# Designing an antibody Fv against TfoX

The starting design is a 230-residue antibody Fv that sits against helices and neighbouring loops of the bacterial competence protein TfoX, mostly through its heavy chain.

Target sequence: MSKPLQNDLPGLGPKSLAMLAAAGIHDRAALQRLGAVAAYLQIKRAGQPPSLNLLWALEGALTGQHWQTVAREERTRLLLTLDAAQHPPSP

Starting design: VH: QVQLVQSGAEVKKPGASVKVSCKGSGYYFTSYDIHWVRQAPGQRLEWIGEIDPKDGKAKYNQKFKGRVTLTVDISASTAYMELSSLRSEDTAVYYCARAIGRGIFTIWGQGTLVTVSS VL: DVVMTQSPLSLPVTPGEPASISCRSSQSVLGNDDYNYLNWYLQKPGQSPQLLIYGGSNRASGVPDRFSGSGSGTDFTLKISRVEAEDVGVYYCMQGVQLPLTFGQGTKVEIK

Binder residues carry H: for the heavy chain or L: for the light chain, and target residues have no prefix. Numbering runs sequentially along each chain instead of following an antibody scheme. Every structure and binding outcome here is a computed prediction, not a measurement.

In CDR-H1, the backbone of H:G26 hydrogen bonds to K44, H:Y28 lies against the P49–P50–S51 loop, H:S31 hydrogen bonds to the backbone of L52, and H:Y32 touches L52 and L79. In CDR-H3, H:I100 rests on L79 and L80 and makes a backbone hydrogen bond to R75, while H:R98 and H:T106 meet D83 with a salt bridge and a hydrogen bond. H:V2 and H:I107 reach H87. The light chain adds L:Y54 against T76 and L80, and L:S61 against A84.

Each trial makes one or more replacements in the parent sequence, meaning the best design so far, and is compared with it.

Trial 1. The predicted effect of H:G26D + H:G101H on target engagement is an improvement over the parent sequence. H:D26 keeps the glycine's backbone hydrogen bond to K44 and adds a salt bridge, pairing its carboxylate with the lysine's positive charge. H:H101 only grazes R75 and T76, where glycine had no steady contact, and H:S31 gains a backbone hydrogen bond to R75. The salt bridge is a plausible contributor, but this trial cannot divide the credit. Both replacements are carried forward.

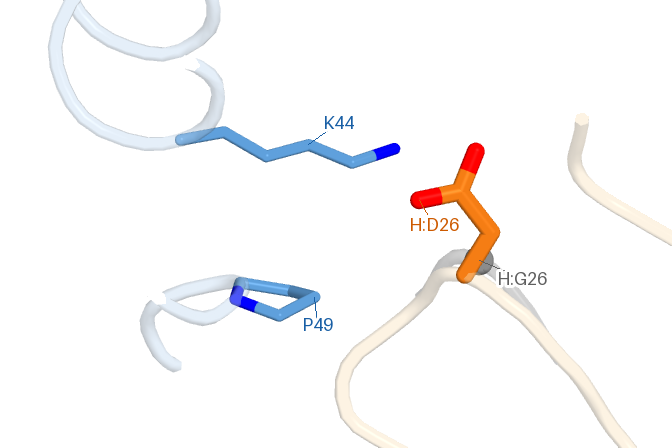
H:G26D beside target K44 and P49, with the old residue in gray, the new side chain in orange and target residues in blue. The close-ups each come from a single predicted structure, whose polar contacts are dashed; the text counts only contacts that most of the models share.

Trial 2. H:Y28K is evaluated for its effect on binding, and the computed call is strongly unfavorable. The tyrosine lies against P50 and S51, whereas the lysine variant cannot be placed reliably on the target. Aromatic rings stack well on proline, so a flexible, charged chain is probably a poor substitute. The parent sequence stays.

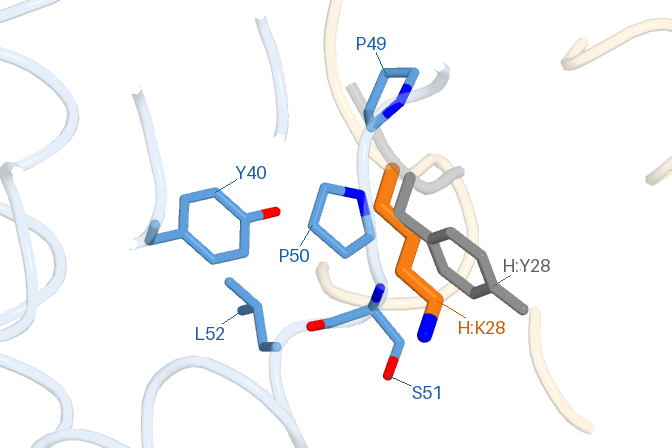
H:Y28K laid onto the parent's pose, with target Y40, P49, P50, S51 and L52.

Trial 3. With H:Y28R + L:Y54R, predicted binding weakens sharply. In the parent, one tyrosine covers P50 and S51 and the other, a framework residue, covers T76 and L80. The variant has no dependable pose. Placing two positive charges against uncharged surfaces may be the trouble, though neither replacement can be blamed alone. Both are dropped.

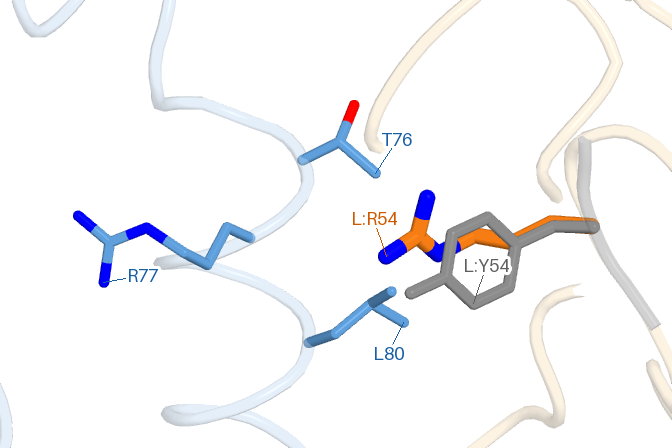
L:Y54R laid onto the parent's pose, near target T76, R77 and L80.

Trial 4. What H:D26M does to modelled binding is weaken it. Methionine preserves the backbone hydrogen bond to K44 but has no charge with which to form the salt bridge. Because this is the only replacement, it suggests that the acidic side chain adds something beyond the backbone contact. H:D26 stays.

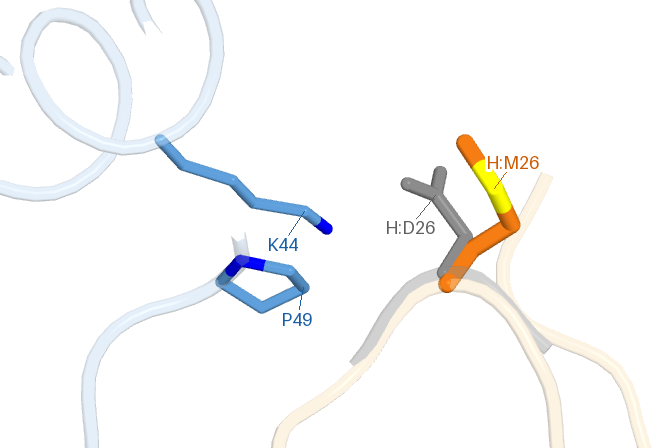
H:D26M beside target K44 and P49.

Trial 5. Introducing H:S31W into the binder greatly lowers its predicted affinity. The small serine sits against L52, hydrogen bonds to that residue's backbone and uses its own backbone to bond to R75. With tryptophan, the binder's placement becomes uncertain. A likely reading is that the large ring system does not fit where the two chains approach so closely. The replacement is discarded.

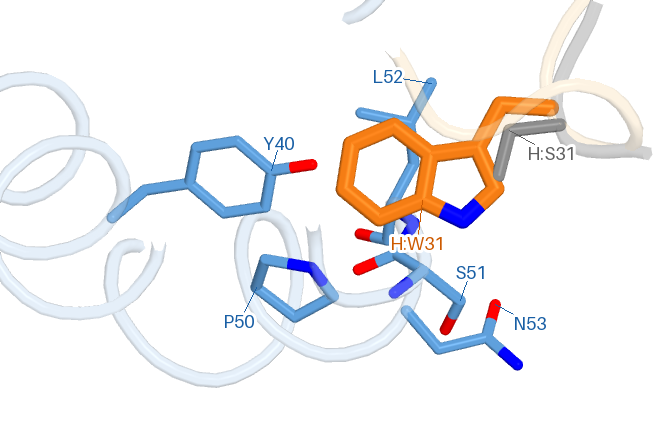
H:S31W laid onto the parent's pose, among target Y40, P50, S51, L52 and N53.

Trial 6. Under H:Y32F + H:T106K, expected target engagement is reduced relative to the parent sequence. Beforehand, H:Y32 touches L52 and L79, and H:T106 hydrogen bonds to D83. The variant's pose is too uncertain to read contacts from. Phenylalanine keeps the ring and lysine could in principle pair with D83, but both replacements remove a hydroxyl, and lysine is much longer than threonine. Either could be responsible, and neither is kept.

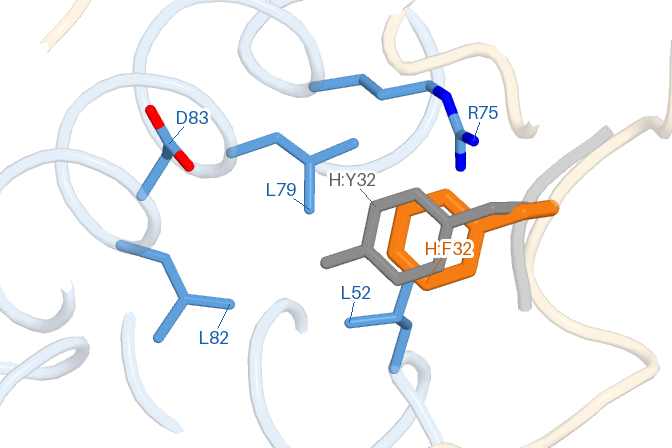
H:Y32F with target L52, R75, L79, L82 and D83.

Trial 7. For L:A60L, the predicted call on binding is strongly favorable. The alanine in CDR-L2 makes no lasting contact with the target, while the longer leucine reaches L80. Nearby, L:Y54 loses its contact with T76. Leucine against leucine is a good way to bury nonpolar surface, and that gain appears to outweigh the loss. L:A60L joins the parent sequence.

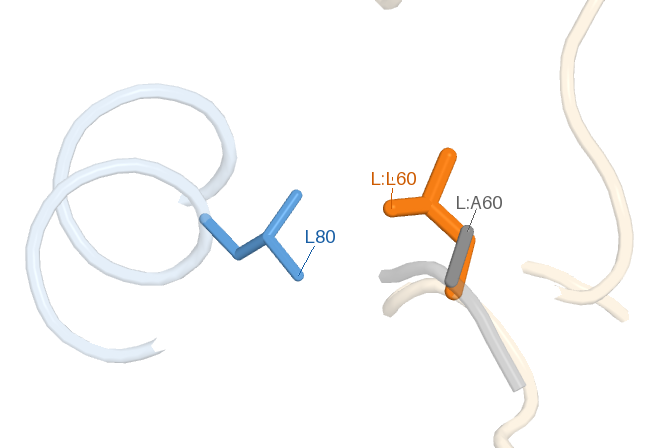
L:A60L next to target L80.

Trial 8. With H:I100P, computed binding weakens greatly. In this parent, the isoleucine lies against T76 and L79. Proline retains L79 and the backbone hydrogen bond to R75 but gives up T76, and H:S31 loses its hydrogen bond to L52. Two contacts appear elsewhere, H:V2 against Q86 and a hydrogen bond from L:K44 to the backbone of P91, without making up the difference. Proline's shorter reach and constrained backbone may shift how the Fv sits. H:I100 stays.

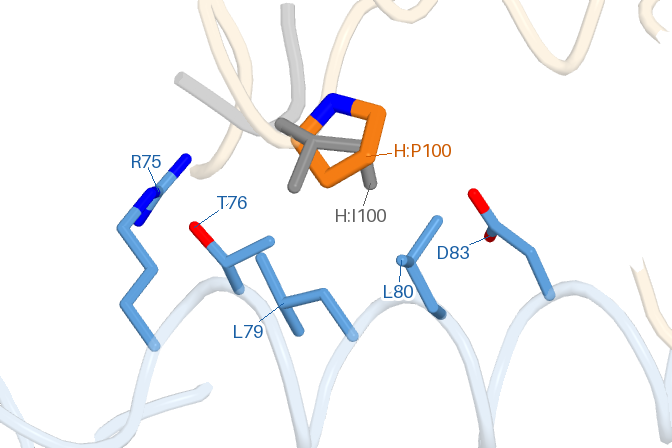
H:I100P with target R75, T76, L79, L80 and D83.

Trial 9. What H:Y28T + H:S31D does to predicted binding is leave it about as it is. H:T28 trades the ring's packing against P50 for hydrogen bonds to the backbones of P49 and P50, and still touches S51. H:D31 keeps the serine's contacts with L52 and R75 and also touches S51. The two replacements could each be neutral, or their effects could cancel. The parent sequence is unchanged.

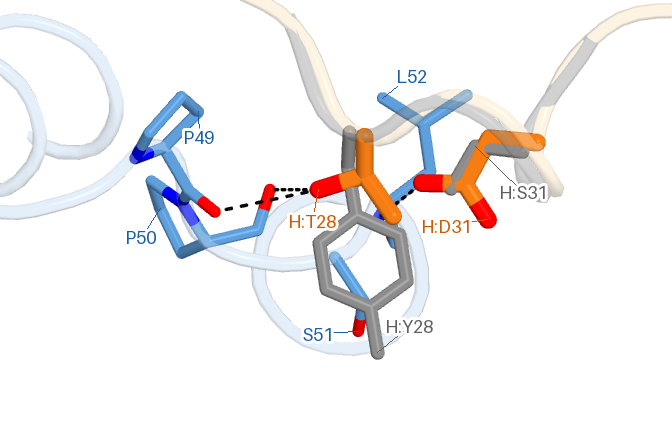
H:Y28T + H:S31D along target P49, P50, S51 and L52.

Trial 10. Introducing H:S31D alone raises the binder's predicted affinity. Aspartate makes the same contacts with L52 and R75 as serine, so the contacts do not explain the gain. Attraction to the positive R75 is possible, although no salt bridge is seen. Since the pair in trial 9 only matches the same parent, H:Y28T appears to cost about what H:S31D provides. H:S31D is carried forward.

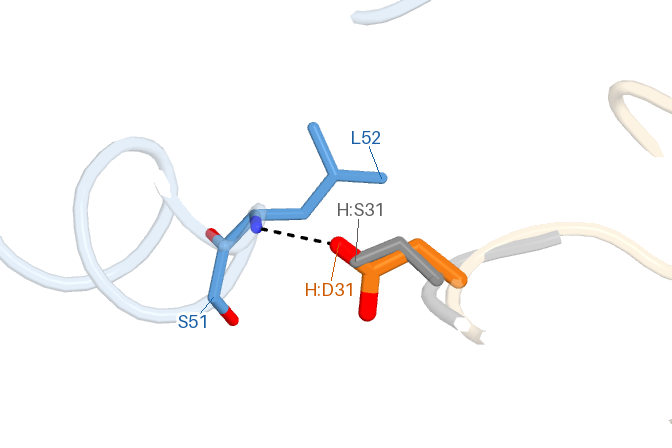
H:S31D beside target S51 and L52.

Trial 11. The modelled effect of H:I100F on target engagement is a large reduction. Isoleucine here nestles against T76, L79 and L80, with its backbone bonded to R75, and the phenylalanine variant finds no convincing placement. Both side chains are hydrophobic, so shape probably matters: a broad, rigid ring may not fit where the branched chain does. The parent sequence stays.

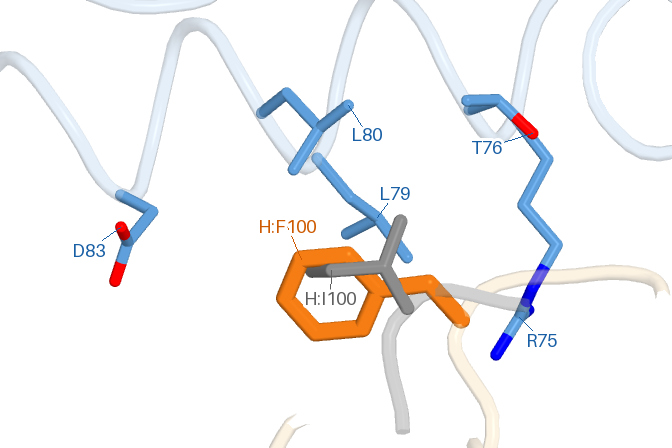
H:I100F laid onto the parent's pose, with target R75, T76, L79, L80 and D83.

Trial 12. H:A99E + L:Y35K is evaluated, and the predicted call on binding is favorable. H:E99 only brushes R75, as the alanine does, and neither L:Y35 nor L:K35 in CDR-L1 holds a steady target contact. Elsewhere, L:Y54 regains T76. These contacts offer little explanation. Longer-range attraction between glutamate and R75, or a small adjustment of the loops, could contribute, but neither replacement is tested alone. Both enter the parent sequence.

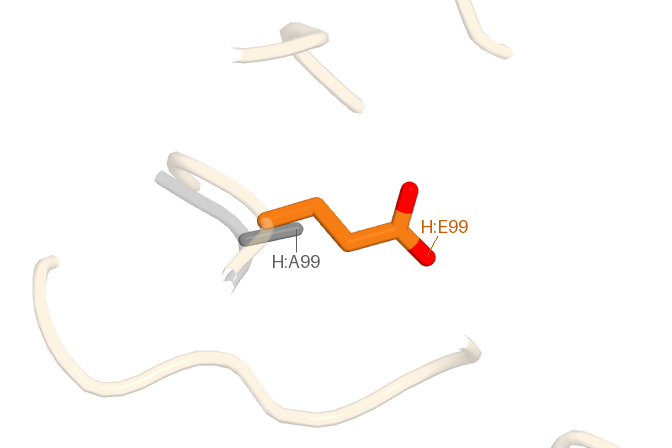
H:A99E, with no target residue close enough to be drawn.

Trial 13. With L:Y54L, predicted binding holds about steady. Tyrosine touches T76 and L80, while leucine touches only L80. This suggests that nonpolar contact with L80 is the main job at this position, and that it does not require an aromatic ring. With no clear gain, the parent sequence keeps L:Y54.

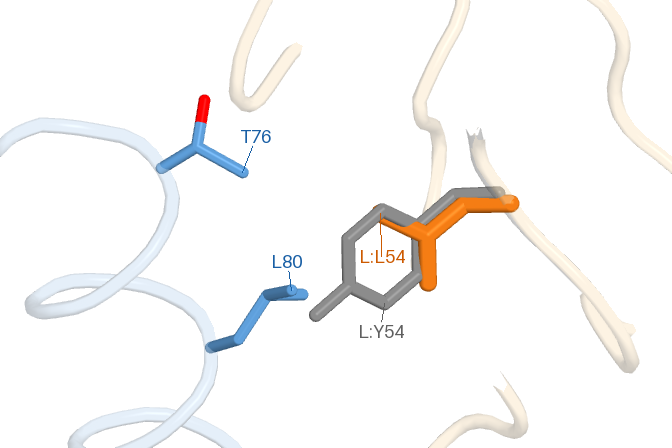
L:Y54L beside target T76 and L80.

Trial 14. What H:D26I does to expected binding is weaken it severely. Isoleucine loses both the salt bridge and the backbone hydrogen bond to K44. The damage extends along CDR-H1, as H:Y28 leaves P50 and S51 and H:D31 loses its hydrogen bond to L52. Methionine, in an earlier parent, gives up only the salt bridge, so isoleucine's branching next to the backbone may additionally distort the loop. H:D26 stays.

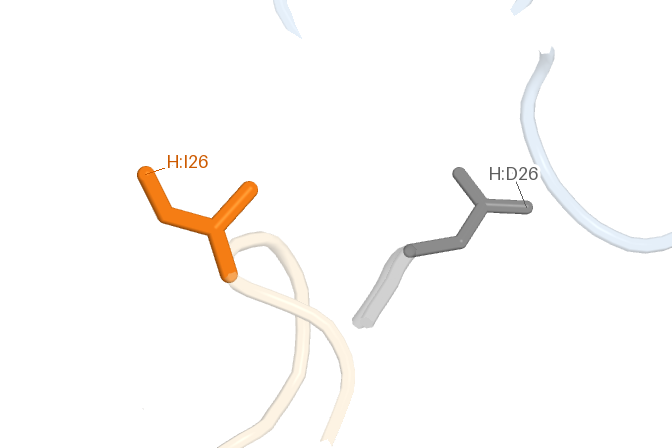
H:D26I with the old binder laid onto the new pose and no target residue close enough to be drawn.

Trial 15. Introducing H:I100N into the binder sharply lowers its computed affinity. Asparagine keeps the backbone hydrogen bond to R75 and the contact with L79 but loses L80. It is close to isoleucine in size, so the likely problem is a polar amide facing two leucines, whose side chains offer it no hydrogen bonds. The parent sequence stays.

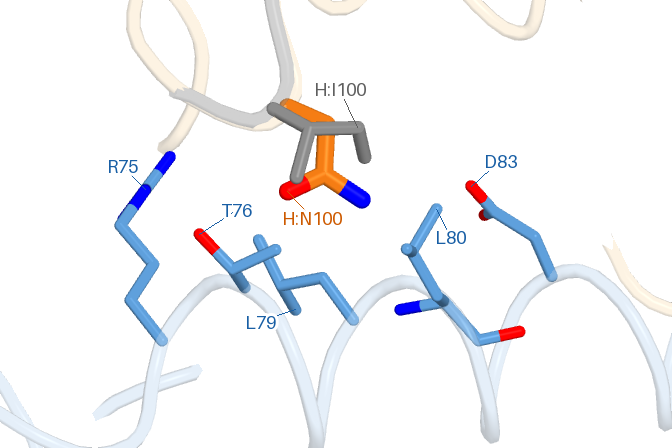
H:I100N with target R75, T76, L79, L80 and D83.

The highest-ranked variant is the one from trial 12, carrying H:G26D + H:S31D + H:A99E + H:G101H + L:Y35K + L:A60L. It is predicted to bind far better than the starting design, and its interface is modelled with confidence.

Final design: VH: QVQLVQSGAEVKKPGASVKVSCKGSDYYFTDYDIHWVRQAPGQRLEWIGEIDPKDGKAKYNQKFKGRVTLTVDISASTAYMELSSLRSEDTAVYYCAREIHRGIFTIWGQGTLVTVSS VL: DVVMTQSPLSLPVTPGEPASISCRSSQSVLGNDDKNYLNWYLQKPGQSPQLLIYGGSNRLSGVPDRFSGSGSGTDFTLKISRVEAEDVGVYYCMQGVQLPLTFGQGTKVEIK

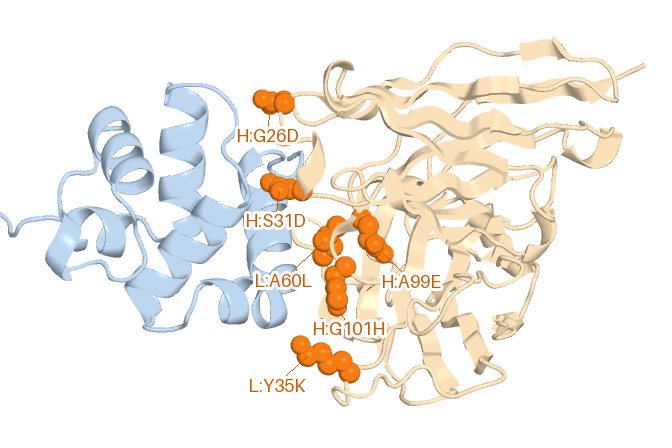
The whole final complex, with the target in pale blue, the binder in pale orange and side chains that differ from the start as orange spheres.

What this target wants, according to the predictions, begins with well-fitted nonpolar cover for L79 and L80. H:I100 is strongly favored over proline, phenylalanine and asparagine, and L:L60 gives the largest predicted gain of any trial as it reaches L80. L:Y54 is more forgiving, with leucine doing about as well. H:Y32 links this patch to L52, while H:R98 and H:T106 supply a positive charge and a hydroxyl for D83, though none of these three is varied alone.

Along CDR-H1, the predictions favor an acidic H:D26 opposite K44, an aromatic H:Y28 against P50 and S51, and a compact, acidic H:D31 beside L52. H:E99, H:H101 and L:K35 belong to favorable pairs, but their individual value is unresolved. The things to avoid are hydrophobic replacements for H:D26, long positive side chains in place of H:Y28, a bulky ring in place of H:D31, the combination H:Y32F + H:T106K, and anything that sacrifices the branched, nonpolar fit of H:I100.